# Designing a minibinder against the Peptidase M15A C-terminal domain-containing protein of a Deltaproteobacteria bacterium

The target is a Peptidase M15A C-terminal domain-containing protein from a Deltaproteobacteria bacterium, possibly one domain of a longer chain.

Target sequence: MVNWKYVKYFKPEEFDDPLYPGSGRLIDGVLLYMLVRLREETGWPIRPHHEVGGCVDVDGSHGHAENSYHLLENGAMAVDFHFITTASFREQFYAVCNAGFPGIGVYQDWAHPGFHVDRRPKNRTQIWKRENGKYIYILR

Starting minibinder, 91 residues: MSLSKEELKEKISELSKEQKEELKELAEVFLRSNGNFSPDLFAALVAAIVVNKQSFDEFLASNEIDEEAVEELKGLSAEEIAEIIVEVLSE

Predicted complex (target, then binder):
Amino acid sequence: MVNWKYVKYFKPEEFDDPLYPGSGRLIDGVLLYMLVRLREETGWPIRPHHEVGGCVDVDGSHGHAENSYHLLENGAMAVDFHFITTASFREQFYAVCNAGFPGIGVYQDWAHPGFHVDRRPKNRTQIWKRENGKYIYILR
Amino acid sequence: MSLSKEELKEKISELSKEQKEELKELAEVFLRSNGNFSPDLFAALVAAIVVNKQSFDEFLASNEIDEEAVEELKGLSAEEIAEIIVEVLSE
Repeated sequence: MVNWKYVKYFKPEEFDDPLYPGSGRLIDGVLLYMLVRLREETGWPIRPHHEVGGCVDVDGSHGHAENSYHLLENGAMAVDFHFITTASFREQFYAVCNAGFPGIGVYQDWAHPGFHVDRRPKNRTQIWKRENGKYIYILR
Repeated sequence: MSLSKEELKEKISELSKEQKEELKELAEVFLRSNGNFSPDLFAALVAAIVVNKQSFDEFLASNEIDEEAVEELKGLSAEEIAEIIVEVLSE
């Protein structure tokens, strides 16, 4: 359970499922802590994509697969976001790799190029992109 | 077979100024990662720059890691590679 009183840089509303105001409070606390550290270490503001269902997904209404870590039933352990920065996308990618997320999706084709990060229970970092609706793994 | 430390230094010295700056940035990030940055990913990124002379965009556009290029670095640990890069590119 996140104690939002002590959370830097983020408010719970930034992670809300758009259909369920207040649901962002249920985001995984370890994931949130990793985002706080990423924000602090880079100095780059982070914009979660909550308005399109890219953070907490309460009931699966936002196009996520049944095993998605965005789903509340799977722990709400994923966030889609972009940085507000003049740093190159390469620099952003290296910073995300350095943050230690076990799951990293790389999305240069979003309106705001950015990343999916999650805490999937894997021993190795998995990194992917998506082309034409298919996942292509850069690292399995 | 895999590159020696001296062969890696030679390949690094052949890079453009821009590639050297990219490579140094990558190595510095890896070294301060405290284990968070995957060694396998680091090796793949170094191989893309040093062996294949790929830009970052070309690396991301590839459908798979170039295993032959990565194999050239196999004789060195990721930490050794990063330390060599910083040593060569810091003067």

Nothing here was measured: the structures are computed, and so is every effect on binding.

## The loops at 38 and 65

The first variant carries two mutations, serine 38 to aspartate and isoleucine 65 to valine. Both positions are in binder loops. Ser38 only grazes the target's Thr125 and Leu139, while Ile65 lies against the target's Ile138.

From what the model says, this pair likely enhances binding, and by a large margin. It becomes the incumbent, so Asp38 and Val65 are carried forward. Asp38 now hydrogen-bonds to Thr125, both to its side chain and to its backbone, and sits against Arg124. Val65 pairs backbone to backbone with Ile138 and also reaches Leu139. An acid beside an arginine and a threonine is a plausible source of the gain, but the two mutations are not separated here.

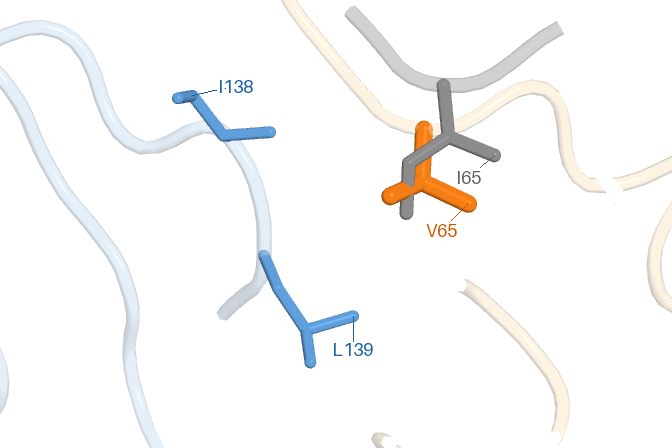
Isoleucine 65 to valine, with the old side chain in gray, the new one in orange and the target's Ile138 and Leu139 in blue. Only one of the repeated predictions is pictured each time, with dashes for its possible hydrogen bonds; only those that persist from model to model count as bonds in the text.

## Helices 2 to 4 across Arg90, Phe93 and Tyr94

The next variant has four mutations: glutamate 22 to phenylalanine, glutamate 25 to arginine, leucine 45 to tryptophan and leucine 60 to isoleucine. On helix 2, Glu22 sits on the target's Arg90 and hydrogen-bonds to Tyr94, while Glu25 forms a salt bridge with Arg90. On helix 3, Leu45 covers Phe93 and Tyr94. On helix 4, Leu60 lies against Phe89 and Val106, and its backbone hydrogen-bonds to Lys129.

Carrying all four, the binder is probably a far weaker binder than the incumbent, which stays in place. The model finds no binding arrangement it trusts, so there are no new contacts to read. Removing two acids next to Arg90, and putting an arginine in place of one, is a likely contributor, though no single mutation can be blamed.

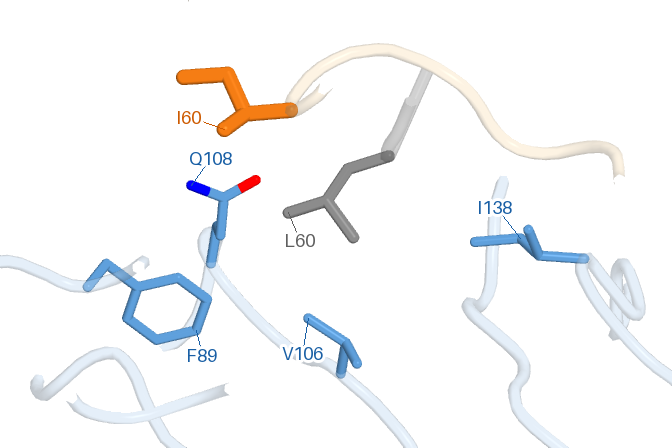
Leucine 60 to isoleucine, with the variant laid onto the earlier design's pose, near the target's Phe89, Val106, Gln108 and Ile138.

Another variant pairs valine 29 to histidine, on helix 2, with glutamate 64 to methionine, in the loop after helix 4. Val29 rests on the target's Asn98. Glu64 has only fleeting contact with Tyr137 and Ile138.

Judged against the incumbent, the pair is predicted to confer severely diminished binding to the target, and neither mutation is kept. His29 turns to Tyr94 and Ala95 instead of Asn98, and Met64 keeps only a light touch on Ile138. Histidine is larger and more polar than valine, which may suit this spot poorly, but the pair leaves the cause open.

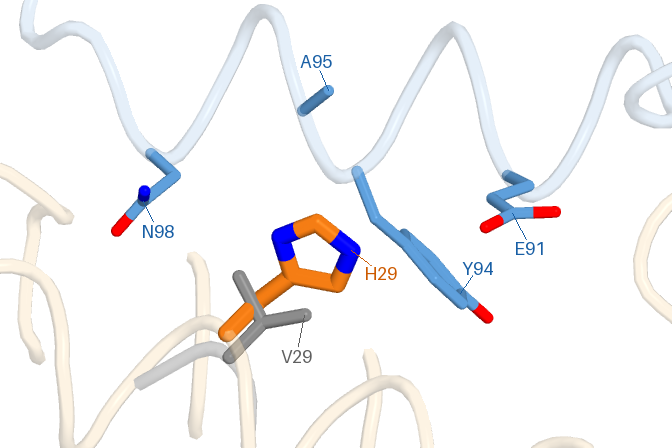
Valine 29 to histidine, near the target's Glu91, Tyr94, Ala95 and Asn98.

## Helix 4 and the loop that follows it

Four mutations come together here: aspartate 40 to tryptophan, leucine 60 to tyrosine, asparagine 63 to phenylalanine and valine 65 to leucine. Asp40, on helix 3, lightly touches the target's Arg124. Leu60 has the contacts already described. Asn63, in the loop, skims Lys129, Ile136, Tyr137 and Ile138, and Val65 holds its backbone pairing with Ile138.

From what the model says, this set likely has little or no effect on binding, and the incumbent is retained. Yet the contacts change a good deal. Trp40 moves to Leu139, Tyr60 adds Gln108 and Lys129, and Phe63 spreads over a strip from Ile127 to Ile138. Against that, Leu65 no longer shows the backbone pairing, and Ser62 loses its backbone hydrogen bond to Lys129. Gains from the larger side chains may simply be cancelling these losses.

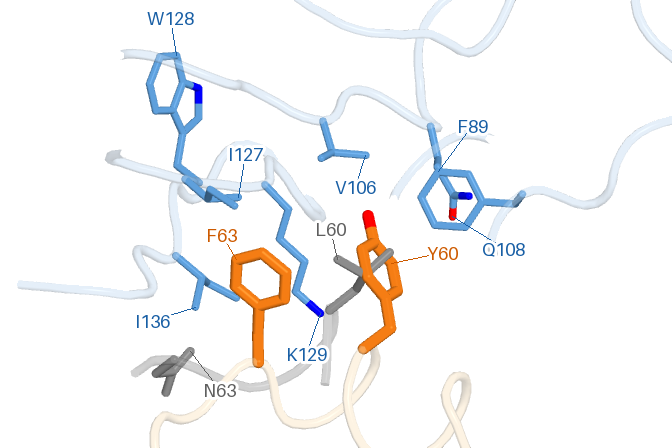
Leucine 60 to tyrosine and asparagine 63 to phenylalanine, near the target's Phe89, Val106, Gln108, Ile127, Trp128, Lys129 and Ile136.

A single mutation follows on helix 4, phenylalanine 59 to tyrosine. Phe59 lies against the target's Ile138, a greasy contact.

Carrying this one change, the binder is probably a much weaker binder than the incumbent, so Phe59 stays. Tyr59 still rests on Ile138, but Val65 loses its backbone pairing with that same residue. The only chemical difference is an added hydroxyl, so the likely problem is a polar group placed in nonpolar surroundings.

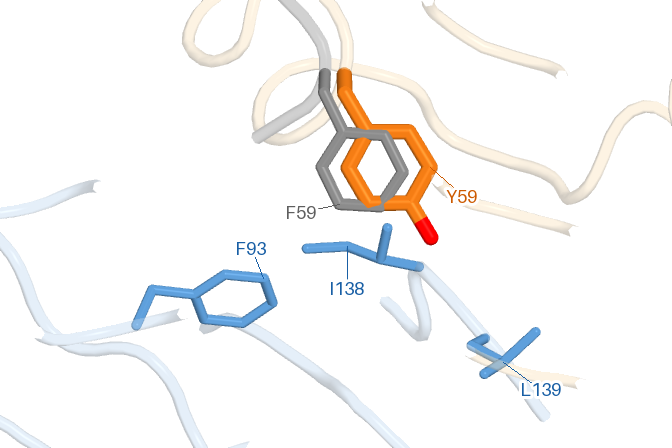
Phenylalanine 59 to tyrosine, near the target's Phe93, Ile138 and Leu139.

## The hydrophobic contacts from Tyr94 to Leu139

This variant combines leucine 26 to arginine, phenylalanine 37 to leucine, aspartate 38 to glutamate and phenylalanine 59 to leucine. Leu26, on helix 2, covers the target's Tyr94. Phe37, in the loop before helix 3, sits on Cys97 and Asn98. Asp38 holds Thr125 and Arg124, and Phe59 holds Ile138.

Judged against the incumbent, the four are predicted to confer greatly diminished binding to the target, and none is adopted. No trustworthy pose emerges, so the new side chains have no contacts to report. Swapping a greasy leucine for a charged arginine at 26 is one reasonable suspect, but three other contact residues change with it.

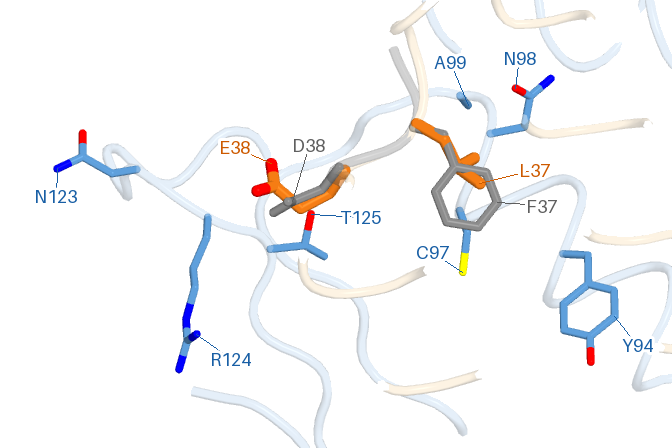
Phenylalanine 37 to leucine and aspartate 38 to glutamate, with the variant laid onto the earlier design's pose, near the target's Tyr94, Cys97, Asn98, Ala99, Asn123, Arg124 and Thr125.

The next set is leucine 26 to phenylalanine, leucine 41 to phenylalanine, phenylalanine 56 to methionine and serine 62 to alanine. Leu26 is on Tyr94. Leu41, on helix 3, touches the target's Cys97, Thr125, Ile127 and Leu139. Phe56, on helix 4, covers Phe89, Arg90 and Phe93. Ser62 hydrogen-bonds to Lys129 through its backbone.

From what the model says, this combination likely diminishes binding, and heavily, so the incumbent is unchanged. Again the complex has no pose the model is sure of. Three hydrophobic contact residues change size or shape at once, which may spoil the fit, but the contacts cannot show which matters most.

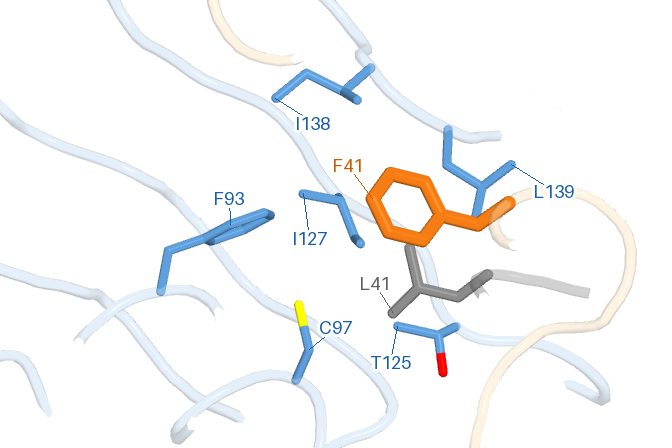
Leucine 41 to phenylalanine, near the target's Phe93, Cys97, Thr125, Ile127, Ile138 and Leu139.

## The loops at 63, 38 and 36

Here asparagine 63 changes alone, to glycine. As before, Asn63 makes only light contact with the target's Lys129, Ile136, Tyr137 and Ile138.

Carrying glycine 63, the binder is probably a weaker binder than the incumbent, and Asn63 is kept. Gly63 grazes the same four residues. The differences are in its neighbors: Leu60 loses Val106, and Ser62 loses its backbone hydrogen bond to Lys129. Glycine makes a loop more flexible, which could loosen the residues beside it.

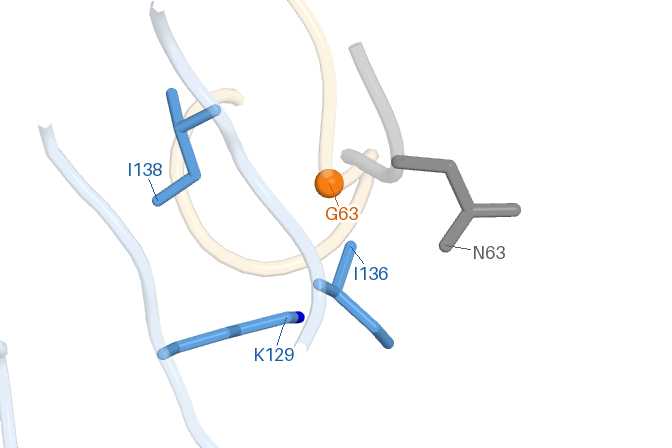
Asparagine 63 to glycine, near the target's Lys129, Ile136 and Ile138.

Next, aspartate 38 is mutated on its own to isoleucine. In the incumbent, Asp38 hydrogen-bonds to Thr125's side chain and backbone, and lies against Arg124.

Judged against the incumbent, isoleucine 38 is predicted to confer far poorer binding to the target, and the aspartate remains. Ile38 sits on Thr125 and Leu139 but can make neither hydrogen bond. Nearby contacts also shift: Val29 loses Asn98, Phe37 trades Cys97 for Tyr94, and Leu41 leaves Thr125. The likely reason is that a purely greasy side chain cannot replace the acid's polar contacts.

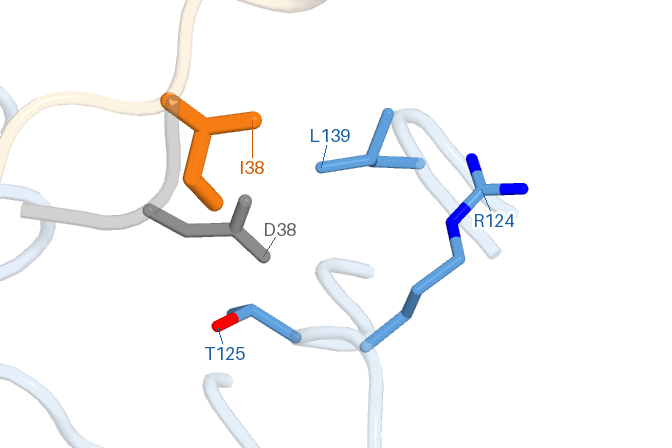
Aspartate 38 to isoleucine, near the target's Arg124, Thr125 and Leu139.

Two residues earlier in the same loop, asparagine 36 is mutated to arginine. Asn36 brushes the target's Arg37, Cys97, Asn98, Ala99 and Gly100 without a firm contact.

From what the model says, this mutation likely enhances binding, so Arg36 is carried forward in a new incumbent. Arg36 forms a salt bridge with the target's Glu41, hydrogen-bonds through its side chain to the backbone of Asn98, and lies against Arg37 and Ala99. It also places like charge near Arg37. A longer side chain that reaches more of the target probably helps, though how much the charge itself contributes is unclear.

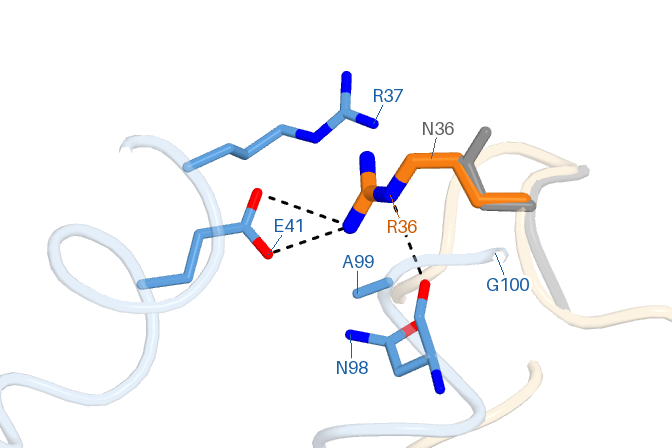
Asparagine 36 to arginine, near the target's Arg37, Glu41, Asn98, Ala99 and Gly100.

## Position 37 and the outlying helix positions

Four mutations are made together: glutamate 18 to lysine, phenylalanine 37 to methionine, alanine 47 to serine and isoleucine 49 to phenylalanine. Glu18, on helix 2, and Ala47, on helix 3, have no steady contact with the target. Ile49, also on helix 3, lightly touches Tyr94. Phe37 sits on Cys97 and Asn98.

Carrying these four, the binder is probably a stronger binder than the incumbent, and it takes over with all four included. The mutated residues themselves explain little: Met37 keeps the contacts of Phe37, Phe49 still only skims Tyr94, and positions 18 and 47 stay clear of the target. Elsewhere, Glu22 gains a backbone hydrogen bond to Tyr94, Ala44 reaches Leu139 and Phe56 reaches Tyr94, while Asp38, Asn63 and Val65 each lose a contact. The source of the gain remains unresolved.

## The Arg90 edge and the helix 4 pocket

This variant has glutamate 22 to asparagine, serine 33 to glycine, glutamate 64 to leucine and glutamate 67 to proline. Glu22 now forms a salt bridge with the target's Arg90 as well as its backbone bond to Tyr94. Ser33, at the end of helix 2, grazes Asn98, and Glu64 grazes Tyr137 and Ile138. Glu67, on helix 5, forms a salt bridge with Arg124.

Judged against the incumbent, the set is predicted to confer diminished binding to the target, and it is set aside. Asn22 still touches Arg90 and hydrogen-bonds to Tyr94, but its salt bridge is gone. Pro67 has no steady contact, although Asp40 picks up a salt bridge with Arg124. Losing two acids that face arginines is a likely part of the cost, shared in unknown proportion with the other changes.

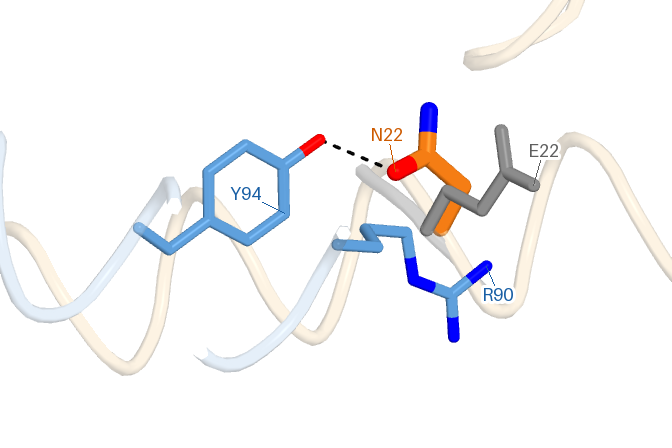
Glutamate 22 to asparagine, near the target's Arg90 and Tyr94.

On helix 4, phenylalanine 56 to leucine is combined with leucine 60 to phenylalanine. Phe56 covers the target's Phe89, Arg90, Phe93 and Tyr94. Leu60 covers Phe89 and Val106, with its backbone bonded to Lys129.

From what the model says, this exchange likely has almost no effect on binding, and the incumbent keeps its original pair. Leu56 gives up Phe89, while Phe60 keeps its old contacts and adds Phe93. The aromatic ring has in effect moved along the helix, so the total greasy cover is probably similar.

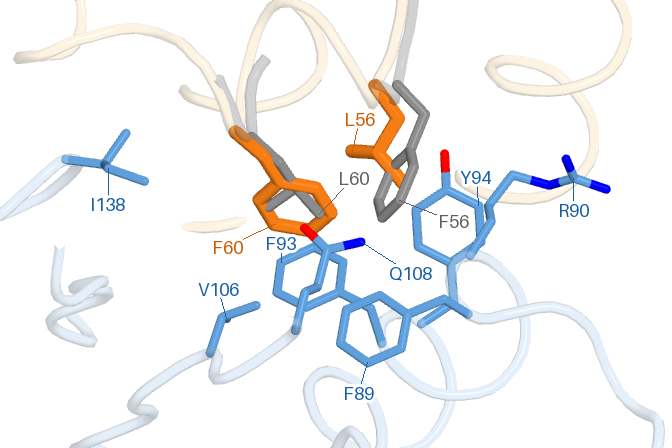
Phenylalanine 56 to leucine and leucine 60 to phenylalanine, near the target's Phe89, Arg90, Phe93, Tyr94, Val106, Gln108 and Ile138.

A further set has glutamate 25 to glycine, leucine 41 to isoleucine, leucine 45 to isoleucine and serine 62 to alanine. Glu25 bridges to the target's Arg90 and touches Tyr94. Leu41 spans Cys97, Thr125, Ile127 and Leu139, Leu45 sits on Phe93, and Ser62 bonds to Lys129 through its backbone.

Carrying all four, the binder is probably much the same as the incumbent in strength, so none is taken up. Gly25 loses the salt bridge, and Glu22 loses its own as well. Ile41 keeps every contact of Leu41, Ile45 shifts to Tyr94, and Ala62 keeps the backbone bond. New hydrogen bonds to Asn98 from Ser33 and Met37 may offset the lost charge pairs.

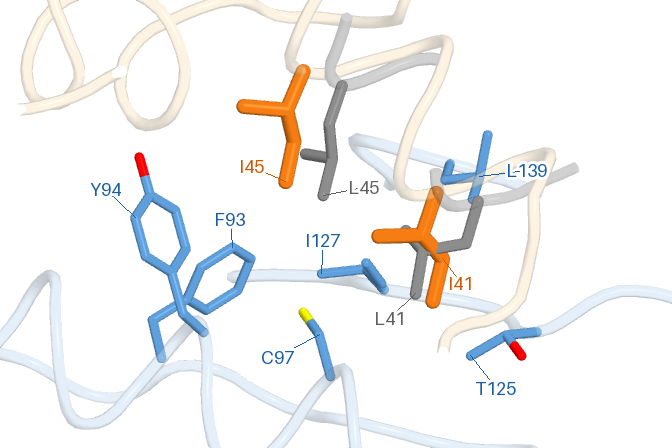
Leucine 41 to isoleucine and leucine 45 to isoleucine, near the target's Phe93, Tyr94, Cys97, Thr125, Ile127 and Leu139.

## The loop at 36 and 38 on the new background

Arginine 36 is now mutated to valine. Arg36 has its salt bridge with the target's Glu41, its hydrogen bond to the backbone of Asn98, and its contact with the like-charged Arg37.

Judged against the incumbent, valine 36 is predicted to confer no clear change in binding to the target, and Arg36 is retained. Val36 rests on Ala99 alone. Losing the salt bridge may be balanced by removing the repulsion from Arg37 and by a modest greasy contact.

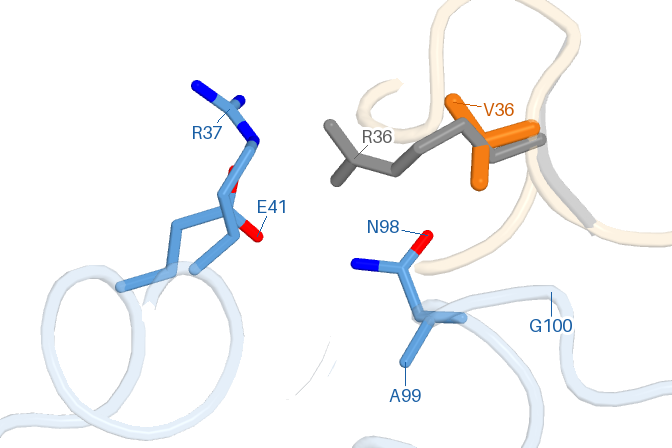
Arginine 36 to valine, near the target's Arg37, Glu41, Asn98, Ala99 and Gly100.

Then aspartate 38 is mutated to leucine. Asp38 still makes both hydrogen bonds to the target's Thr125.

From what the model says, this mutation likely diminishes binding, and the aspartate stays. Leu38 lies against Arg124 and loses Thr125 altogether. Asp40 leaves Arg124, and Leu41 loses Ile127 and Leu139. As with isoleucine here, a side chain that cannot hydrogen-bond is the likely fault.

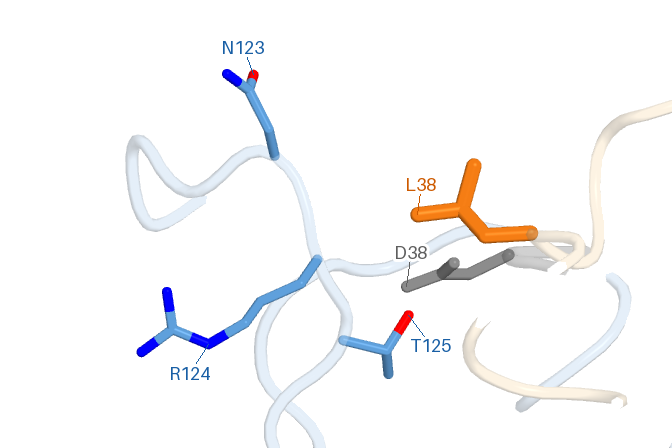
Aspartate 38 to leucine, near the target's Asn123, Arg124 and Thr125.

## Helix 2, from Arg90 to Asn98

Glutamate 25 is mutated alone to aspartate. Glu25 forms a salt bridge with the target's Arg90, touches Tyr94 and sits close to the like-charged Glu91.

Carrying aspartate 25, the binder is probably no different in strength from the incumbent, which is left as it was. Asp25 keeps the salt bridge and the contact with Tyr94, and is no longer close to Glu91, but Glu22 loses its salt bridge with Arg90. The negative charge is preserved, which fits the flat result.

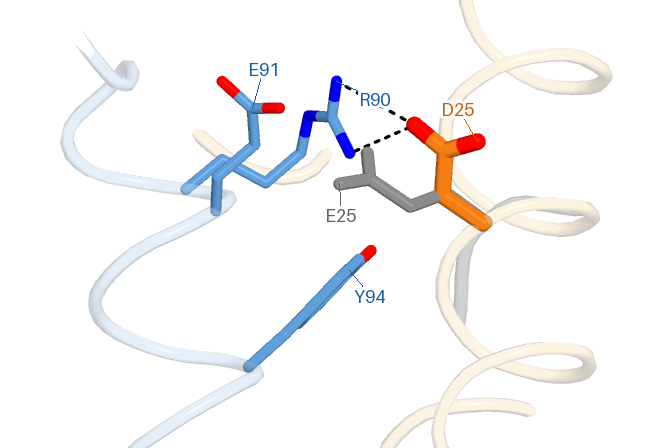
Glutamate 25 to aspartate, near the target's Arg90, Glu91 and Tyr94.

The same area takes four mutations next: glutamate 22 to methionine, glutamate 25 to tyrosine, phenylalanine 56 to tyrosine and phenylalanine 59 to valine. Between them, the original residues supply both salt bridges to Arg90, the aromatic cover over Phe89, Arg90, Phe93 and Tyr94, and the contact with Ile138.

Judged against the incumbent, the set is predicted to confer drastically diminished binding to the target, and nothing is carried over. The model cannot place the binder reliably, so any new contacts are unknown. Both acids facing Arg90 vanish while two aromatic contact residues change, and the combined loss is the likely cause.

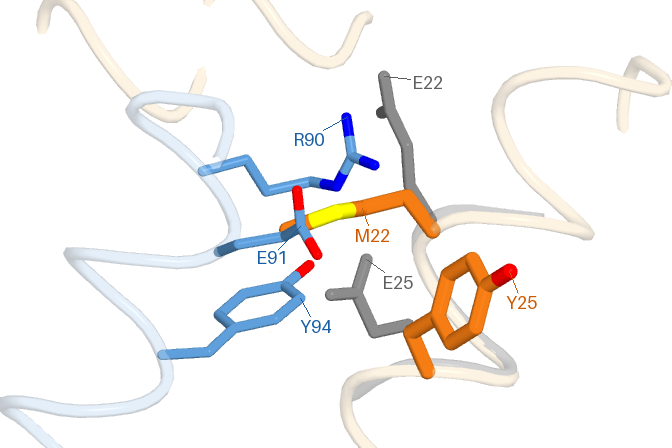
Glutamate 22 to methionine and glutamate 25 to tyrosine, with the variant laid onto the earlier design's pose, near the target's Arg90, Glu91 and Tyr94.

Finally, serine 33 to asparagine is paired with glutamate 72 to alanine. Ser33 skims the target's Asn98, and Glu72, on helix 5, has no steady contact.

From what the model says, the pair likely has no real effect on binding, and the incumbent stands. Neither new residue holds the target steadily. Arg36 loses its hydrogen bond to the backbone of Asn98, at no evident cost. Both positions lie at the margin of the interface, which fits the small effect.

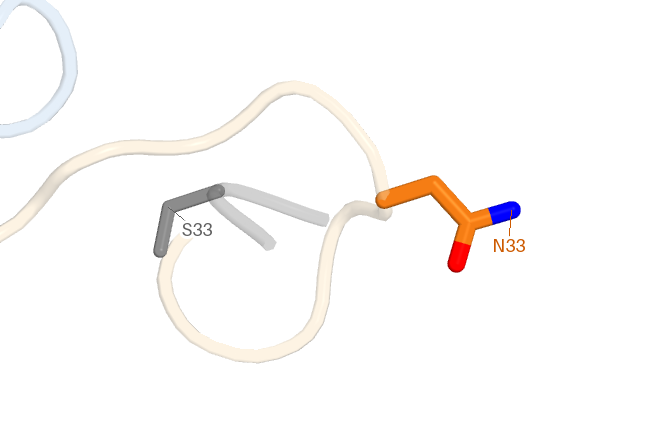
Serine 33 to asparagine, with the old binder laid onto the new pose and no target residue close enough to be drawn.

## The best design

The best design is the last incumbent. It differs from the start by lysine 18, arginine 36, methionine 37, aspartate 38, serine 47, phenylalanine 49 and valine 65, and is predicted to bind far better than the starting design.

Final binder sequence: MSLSKEELKEKISELSKKQKEELKELAEVFLRSNGRMDPDLFAALVSAFVVNKQSFDEFLASNEVDEEAVEELKGLSAEEIAEIIVEVLSE

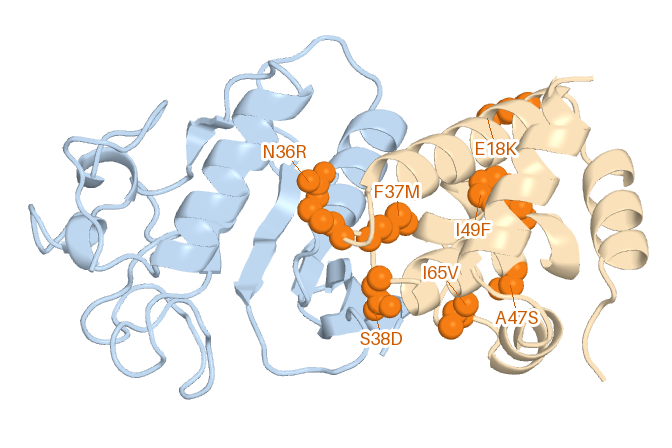
The whole final complex, with the target in pale blue, the binder in pale orange and the side chains that differ from the start as orange spheres.

## What this target wants from a binder

The predictions favor an acid at 38 most clearly. Aspartate there hydrogen-bonds to Thr125, and isoleucine and leucine both do worse when tried alone. Glutamate appears only in a losing group, so its own merit is unknown.

Phenylalanine at 59 is the other firm preference. Tyrosine alone is costly there, so a greasy side chain without a hydroxyl is favored against Ile138. Around it, 26, 41, 45, 56 and 60 call for hydrophobic residues facing Tyr94, Phe93, Phe89, Val106, Ile127 and Leu139. Some exchanges there are tolerated, such as leucine for isoleucine at 41 and 45 or the swap between 56 and 60, but changing several of these positions at once often loses the pose.

Facing Arg90, acids at 22 and 25 make chemical sense. Aspartate serves as well as glutamate at 25, and even glycine is tolerated there within a group, so neither salt bridge looks indispensable alone.

At 36, arginine improves on asparagine, yet valine later matches arginine, so the predictions do not demand a charge. At 63, asparagine is favored over glycine. At 61 and 62 the backbone does the bonding to Lys129, and alanine at 62 can keep that bond. Valine at 65 is a sound choice beside Ile138, though its own share of the early gain is unproven.

The things to avoid, on these predictions, are greasy residues at 38, a hydroxyl at 59, glycine at 63, and wholesale changes to the contacts around Arg90 and Phe93.